# A helical minibinder against a bacterial YceI-like protein

The starting design is a 93-residue minibinder that rests its fourth and fifth helices against a bacterial lipid/polyisoprenoid-binding YceI-like domain-containing protein.

Target sequence: MSTIEVGEHLYTIKLNLTGMTEYGVSFSDLTSGSISPPAEGARFDAAFEGQATGAKLNGTVSGVDYMRVRGDGRMELHIHETITTTDGKNIDAQGDGVGIPRPEGEILDIRVNMTLFTSLEDYKWVNPLQVWGIGVVNLAEGTIEVSCHAA

Starting binder: SNLLELLRLVARGDDEGVLEMLRRMSAEEVIAALNEMLEILRRDYPKNSRAKFLVFMIEKLIERIKRQGYRVTERDVKFALSRLRIFHKIITQ

In silico complex, binder last:
């Protein structure tokens, strides 16, 4: 096999940021360029909610990104979320990623890896999957869109 | 009010007009317009997810202007324009 490709699309999530917990550094000061990241970095909890849409997985999403900005400015994502299916079943989704700012400054490209978990029979097919997310954050509007694919 | 005039300019897509008006306003006038936006968002859009995040960002802009000694920088003016565009989208959907 000489080619490796991203696998089948599983779902797309469309989210809105709903809140931000700051731990001593202002998020808006940092993203506007008014300050540089401190040497120890900065921490934020970015709360969100929205929708997941896919062929076999549809529902609402809520969660938190326990993100870190490193001293060199790199954005590291650490996501815990619940997908609640349209038939009321909860799926745990957890993962990590990176955020890459675009030069214009208010757009962030994100790359995430997610794993899913549920004990619910109708949805246990998610448990062995490695999920790759490719997405965009509009920091000004607080919107997030991620296309999620099987590895 | 200043907010109404700013919103007329946003509605016309006149970004340069918004910037010019913001540059002419005192820091107190900018803060007053921002507080008026907060009042509307909190009163009329308390459950709207985009409004919740916009409130957070406007509050931080107000804090920054005050921390700077009631000075409005060019970065703050551009930031305010972006917030006005989002505000306009929320109230006109």
């Amino acid at each position: 096999m000489s080619t490796i490709e991203v696998g089948e699309h599983l779902y797309t999530i469309k989210l809105n940021l709903t809140g931000m917990t700051e731990y001593g550094v202002s998020f808006s000061d940092l993203t506007s360029g008014s300050i540089s990241p401190p040497a120890e970095g900065a921490r934020f909890d970015a709360a969100f909610e929205g929708q997941a849409t896919g062929a076999k997985l549809n529902g609402t999403v809520s969660g938190v990104d326990y993100m870190r900005v490193r001293g060199d400015g790199r954005m590291e994502l650490h996501i815990h979320e619940t997908i609640t299916t349209t038939d009321g079943k909860n799926i745990d989704a957890q993962g990590d990623g990176v955020g890459i700012p675009r030069p214009e400054g208010e757009i962030l490209d994100i790359r995430v890896n997610m794993t899913l978990f549920t004990s619910l029979e109708d949805y246990k097919w998610v448990n062995p999957l490695q999920v790759w997310g490719i997405g965009v954050v509009n920091l000004a509007e607080g919107t997030i869109e991620v296309s999620c694919h099987a590895a | 009010s200043n907010l109404l005039e700013l919103l007329r300019l946003v509605a016309r897509g006149d970004d340069e007009g918004v910037l010019e008006m913001l540059r002419r306003m005192s820091a107190e006038e900018v803060i007053a317009a921002l507080n008026e936006m907060l009042e509307i968002l909190r009163r009329d859009y308390p459950k709207n997810s985009r409004a919740k995040f916009l409130v957070f960002m406007i509050e931080k802009l107000i804090e920054r202007i005050k921390r700077q000694g009631y000075r409005v920088t060019e970065r703050d003016v551009k930031f305010a324009l972006s917030r006005l565009r989002i505000f306009h989208k929320i109230i006109t959907q």

On binder helix 4, F53 and F56 cover target residues L17, M20, E22, F27, E141 and G142, while R64 and R67 form salt bridges with D29 on a target helix. From binder helix 5, R83, I86 and K89 meet the target loop carrying A140 and E141.

All structures and outcomes here are computed, not measured.

## Trial 1: Positions 52 and 75

The binder takes two mutations, K to R at position 52 and R to G at position 75. K52 only grazes target T18 and E49, and R75 hydrogen-bonds to the backbone of target G33.

Predicted binding is essentially unchanged, so the start remains the running best. R52 forms a salt bridge with target E49, but G75 has no lasting contact and binder F56 loses target F27. Gains and losses may cancel.

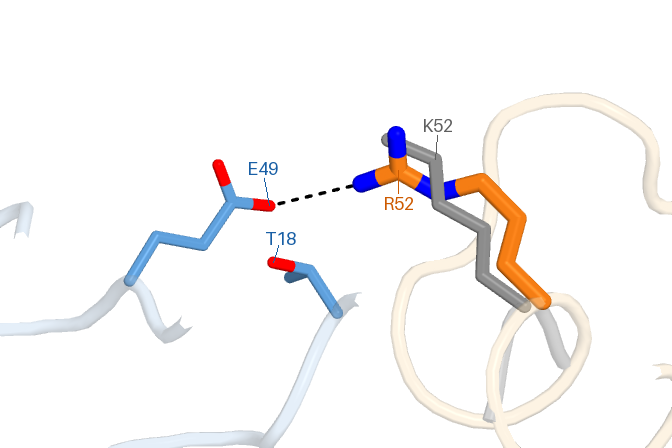
K to R at position 52 beside target T18 and E49, with the old side chain gray, the new one orange and target residues blue. These views use one predicted model apiece and draw its polar contacts as dashes; the text counts only contacts that most of the models share.

## Trial 2: Position 56

The mutation is F to K at position 56, where the ring lies against target M20, E22 and F27.

The modelled interaction gets much weaker, and F56 stays. The variant cannot be placed reliably on the target. A flexible, charged lysine is probably a poor substitute for a ring on this largely nonpolar patch.

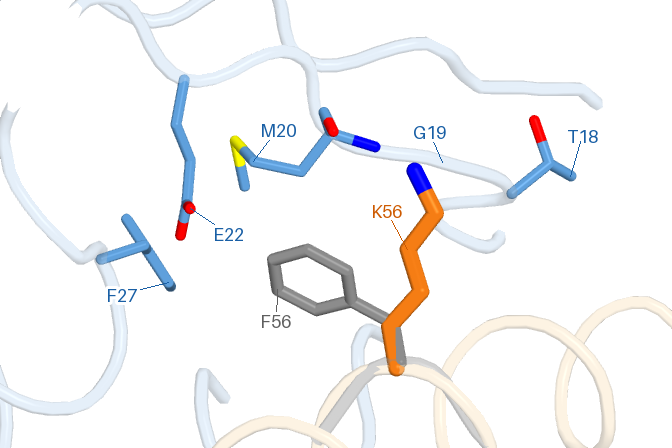
F to K at position 56, with the variant overlaid on the earlier pose, near target T18, G19, M20, E22 and F27.

## Trial 3: Position 54

L to Q at position 54 replaces a helix 4 leucine that has no consistent contact with the target.

Predicted binding is improved, and Q54 enters the running best. Its amide hydrogen-bonds to the backbone of target A140, which leucine's side chain cannot do and which may steady the binder against this loop. Binder F79 also gains packing on target S28, and binder S82 a hydrogen bond to target E106, while R83 stops packing on A140.

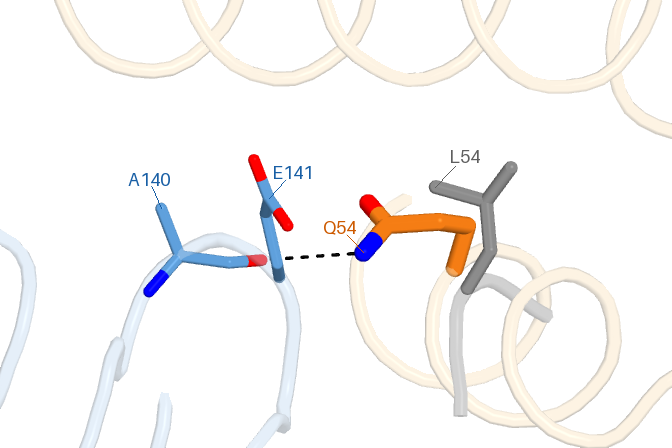
L to Q at position 54, with target A140 and E141.

## Trial 4: Positions 56 and 67

F to L at position 56 comes with R to E at position 67. F56 covers target M20, E22 and F27, and R67 pairs with target D29.

Together they reduce predicted binding, and neither is kept. L56 rests on target G19 instead, and E67 makes no stable contact. The lost ring, the lost salt bridge or both could be responsible.

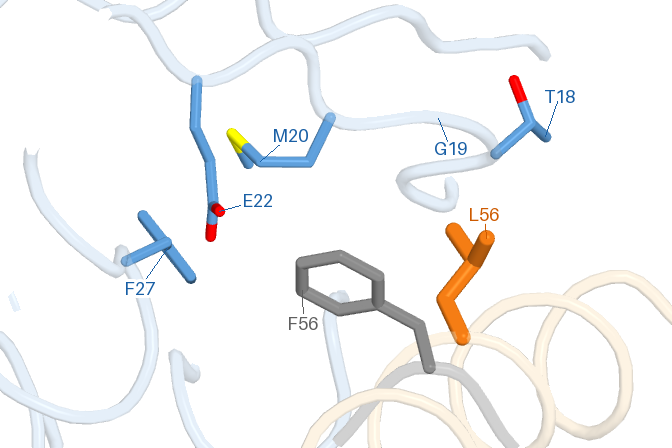
F to L at position 56, with target T18, G19, M20, E22 and F27.

## Trial 5: Positions 50 and 75

The mutations are R to K at position 50 and R to I at position 75. R50 just brushes target N16, while R75 leans on target G33 and hydrogen-bonds to its backbone.

The modelled interaction gets stronger, and both are carried forward. K50 hydrogen-bonds to target N16, and I75 settles against target S32 and S34. These shorter side chains may fit their sites better, though their contributions cannot be separated.

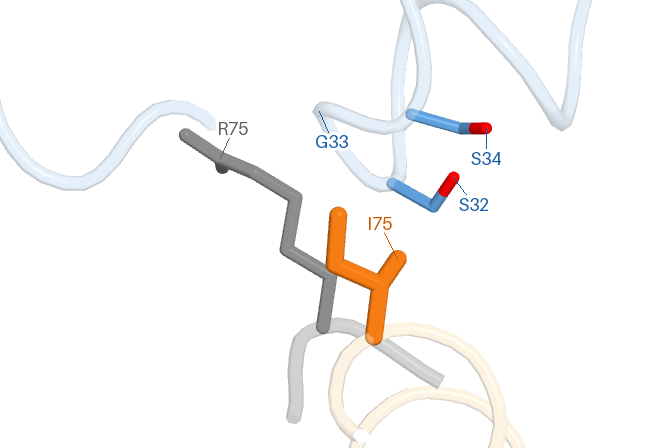
R to I at position 75, with target S32, G33 and S34.

## Trial 6: Position 60

K to G at position 60 removes a helix 4 side chain that forms a salt bridge with target E22.

Predicted binding is greatly improved, and G60 joins the running best. Glycine only skims target S28, but binder F56 gains packing against target E22. The lysine may have crowded this spot, costing more than its salt bridge provided.

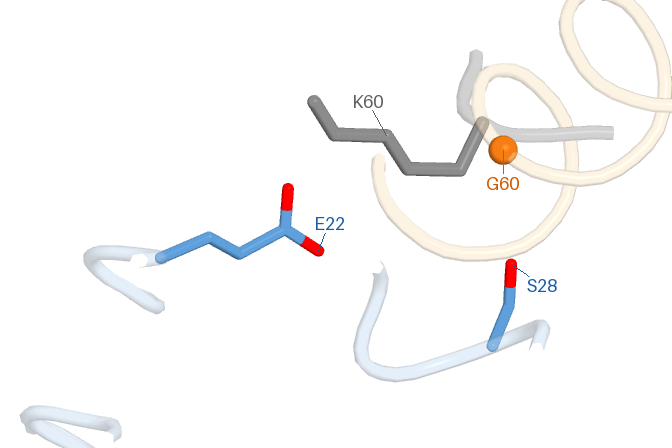
K to G at position 60, with target E22 and S28.

## Trial 7: Position 75

I to V at position 75 shortens the side chain lying against target S32 and S34.

The modelled interaction holds about level, and I75 stays. Valine reaches the same serines, suggesting that isoleucine's extra carbon adds little.

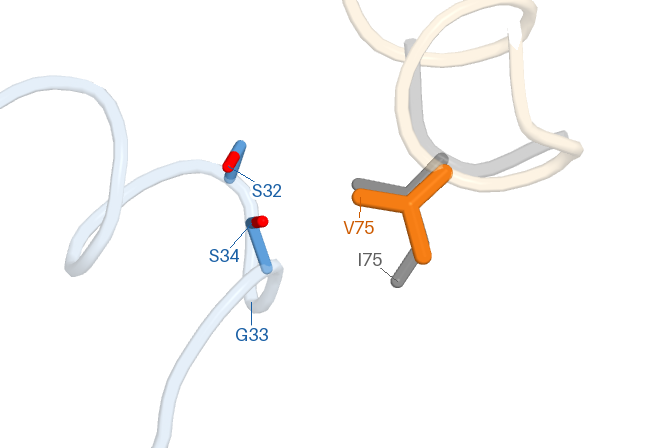
I to V at position 75, with target S32, G33 and S34.

## Trial 8: Position 49

The mutation is S to K at position 49. This binder serine touches target N16 and hydrogen-bonds to target E49.

With predicted binding about the same, the running best keeps S49. K49 packs against both residues and forms a salt bridge with E49, while binder K50 trades its hydrogen bond to target N16 for a salt bridge with target E141. The new polar contacts seem worth about as much as the old.

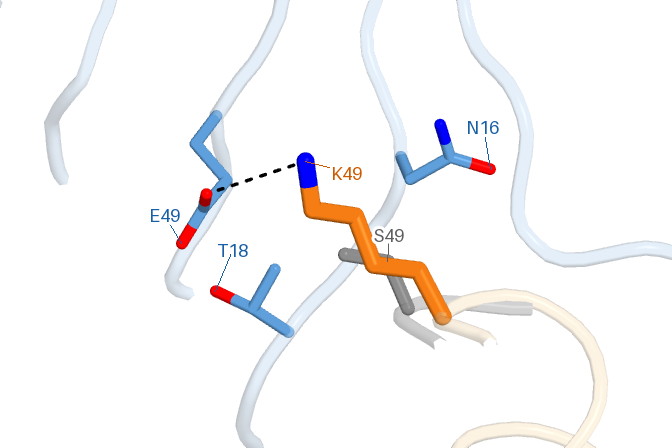
S to K at position 49, with target N16, T18 and E49.

## Trial 9: Position 86

I to M at position 86 alters a helix 5 residue that rests on target A140 and E141.

Predicted binding is practically unchanged, so I86 remains. Methionine covers the same residues, and binder F53 picks up target L139, but binder R83 loses its hydrogen bond to A140. Either nonpolar side chain appears adequate.

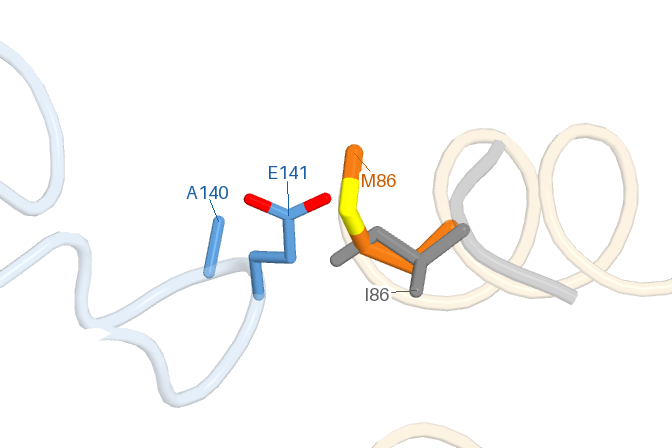
I to M at position 86, with target A140 and E141.

## Trial 10: Position 53

F to K at position 53 replaces a ring seated among target L17, F27, E141 and G142.

Predicted binding is sharply reduced, and F53 is retained. The binder adopts a different pose, with K53 forming a salt bridge to target E106. The ring probably anchors the original arrangement through nonpolar packing that lysine cannot reproduce.

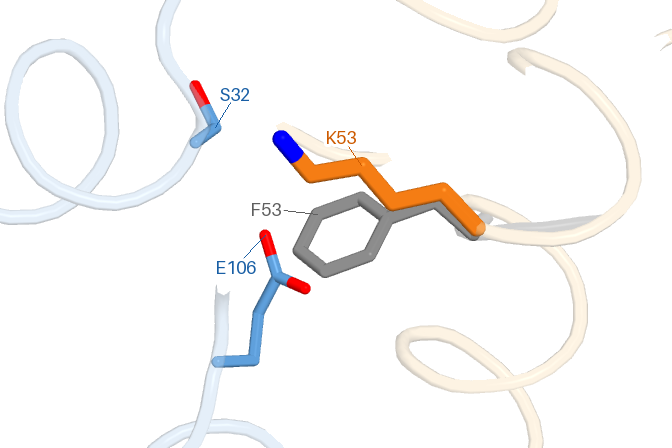
F to K at position 53, with the old binder overlaid on the new pose, near target S32 and E106.

## Trial 11: Position 82

S to A at position 82 removes a hydroxyl that hydrogen-bonds to target E106.

The modelled interaction hardly moves, and the running best stands. A82 has no persistent contact, while binder R64 gains a hydrogen bond to target S28. The bond to E106 is presumably minor or compensated.

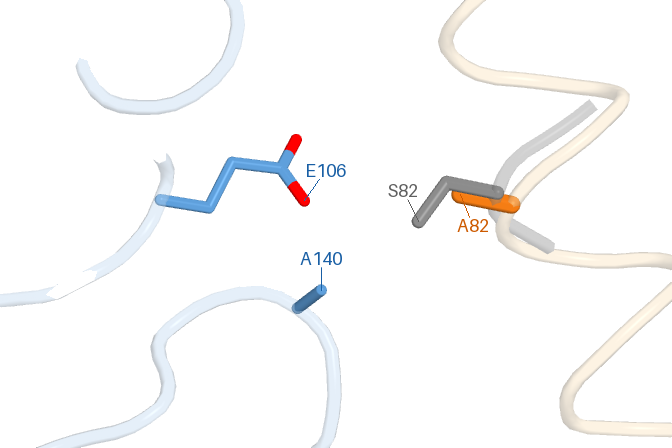
S to A at position 82, with target E106 and A140.

## Trial 12: Position 79

The mutation is F to E at position 79, where the ring leans on S28 and S32 of the target helix.

This leaves predicted binding about unchanged, and F79 stays. E79 and binder R64 both hydrogen-bond to target S28, while binder S82 loses its bond to target E106. These serines apparently accept a polar partner as readily as a ring.

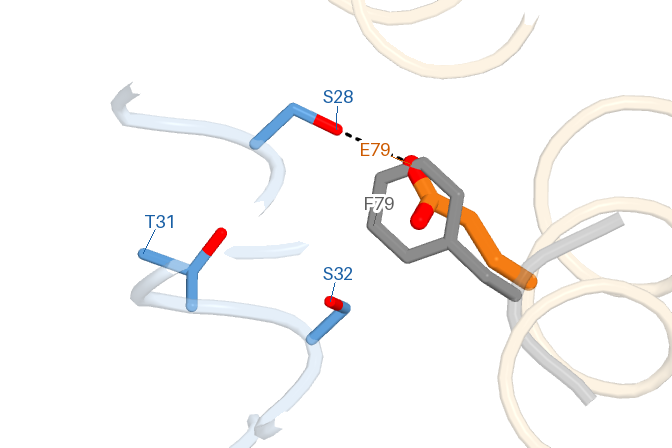
F to E at position 79, with target S28, T31 and S32.

## Trial 13: Positions 79 and 86

F to E at position 79 is now paired with I to V at position 86. F79 contacts target S28 and S32, and I86 contacts target A140 and E141.

The modelled interaction is about as strong as before, and neither mutation is adopted. E79 again hydrogen-bonds to target S28, and V86 keeps its packing on target E141. Both positions seem tolerant.

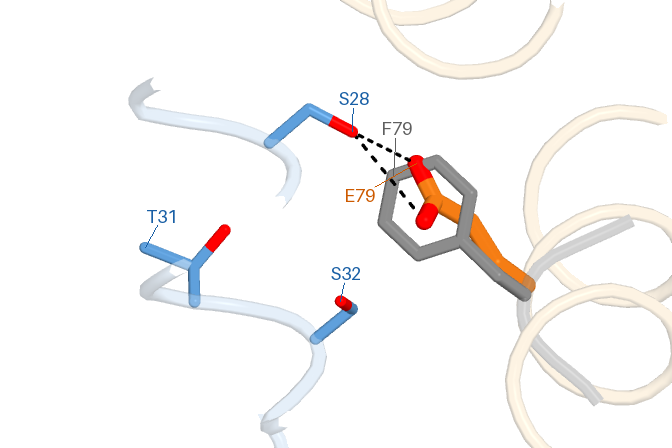
F to E at position 79 in the double mutant, with target S28, T31 and S32.

## Trial 14: Positions 79 and 82

F to D at position 79 accompanies S to T at position 82. F79 lies on target S28 and S32, and S82 hydrogen-bonds to target E106.

Predicted binding is improved, and both enter the running best. Yet D79 scarcely reaches target S28 and S32, and T82 only grazes target E106 and A140. Binder R64 gains a hydrogen bond to target S28 and packing on D29, but it does so in trial 13 without benefit. The contacts do not explain this gain.

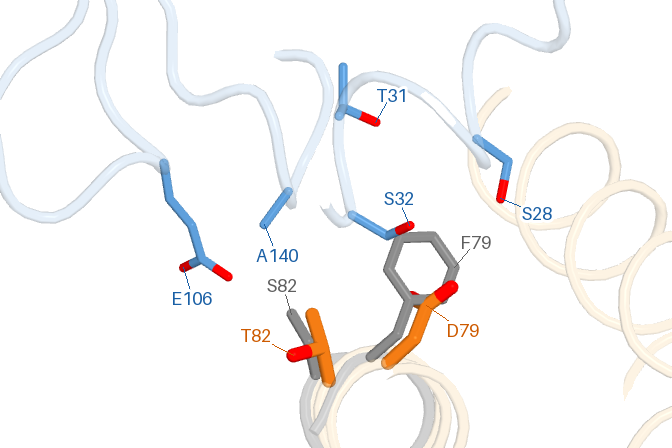
F to D at position 79 and S to T at position 82, with target S28, T31, S32, E106 and A140.

## Trial 15: Position 86

I to V at position 86, now alone, trims the side chain touching target A140 and E141.

There is no real change in predicted binding, and I86 stays. Valine keeps both contacts, and binder T82 moves against A140. Exact shape seems to matter little among the nonpolar residues tried here.

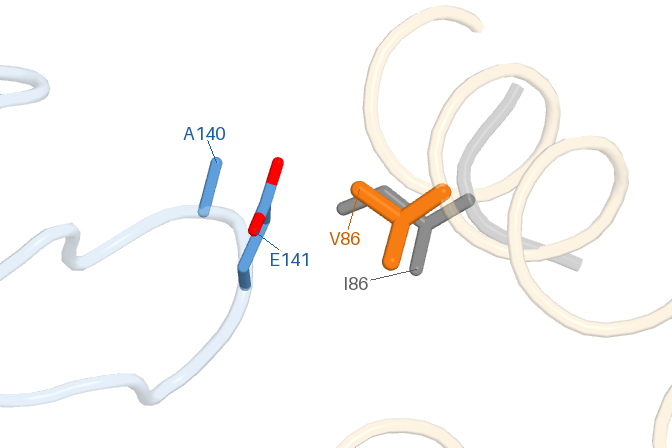
I to V at position 86, with target A140 and E141.

## Trial 16: Positions 28 and 60

The mutations are E to D at position 28 and G to D at position 60. Binder E28, on helix 3, has no regular target contact, and G60 lightly brushes target S28.

The modelled interaction gets weaker, and both are dropped. Binder D28 still makes no lasting contact. D60 hydrogen-bonds to target S26 and S28 but brings its negative charge near target E22, and binder R64 and I75 lose their packing on target S34. Repulsion or crowding at position 60 is the likelier cause, though that mutation is not tested alone.

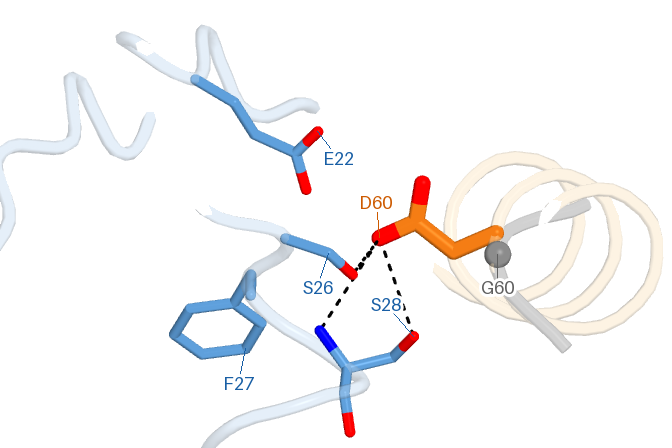
G to D at position 60, with target E22, S26, F27 and S28.

## Trial 17: Position 56

F to W at position 56 enlarges the aromatic group that covers target M20, E22 and F27.

Predicted binding is reduced, and F56 is kept. Tryptophan touches the same residues, so the contacts offer no explanation. Given the lysine result too, the site may prefer phenylalanine's particular size and shape.

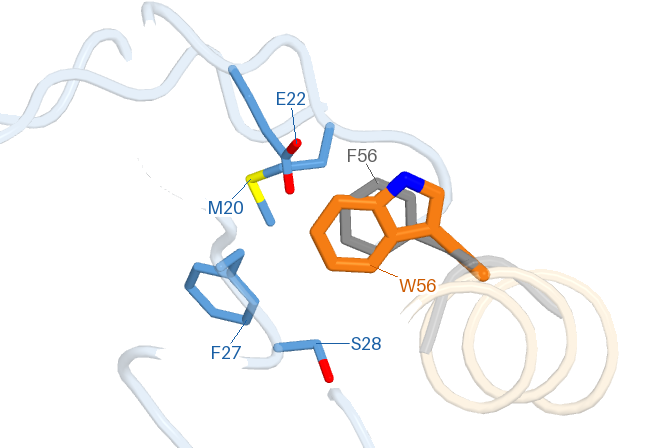
F to W at position 56, with target M20, E22, F27 and S28.

## The overall best design

The best design comes from trial 14. It differs from the start by carrying K50, Q54, G60, I75, D79 and T82. Its interface is modelled with confidence, and its predicted binding is far better than the start's.

Final binder: SNLLELLRLVARGDDEGVLEMLRRMSAEEVIAALNEMLEILRRDYPKNSKAKFQVFMIEGLIERIKRQGYRVTEIDVKDALTRLRIFHKIITQ

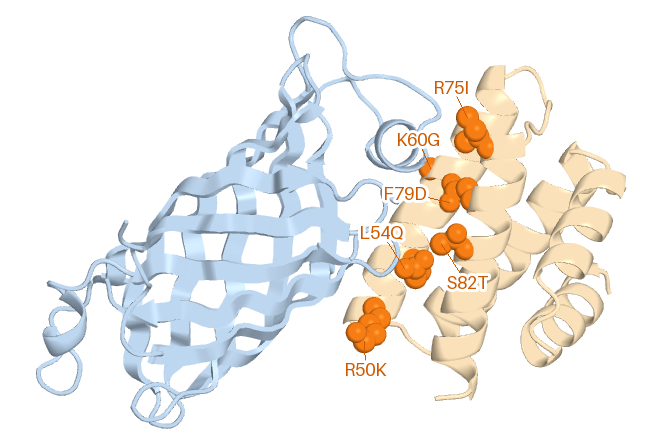
The whole final complex, with the target pale blue, the binder pale orange and side chains that differ from the start as orange spheres.

## What this target wants from a binder

The predictions favor phenylalanine at binder positions 53 and 56, covering the target patch around L17, M20 and F27. Nearby, they favor glycine at 60, which probably leaves room for close packing, and glutamine at 54, which reaches the backbone of target A140.

Around this core, the best model pairs binder R64 and R67 with target D29, and binder K89 with target E141, although none is mutated alone. Binder K50 with I75, and D79 with T82, are favored as pairs. There is latitude for serine or lysine at 49, isoleucine or valine at 75, and isoleucine, valine or methionine at 86.

The predictions argue most strongly against lysine at 53 or 56. They also disfavor tryptophan at 56, lysine at 60 and probably aspartate at 60, even though the last two make polar contacts with the target. Leucine at 56 combined with glutamate at 67 is likewise disfavored.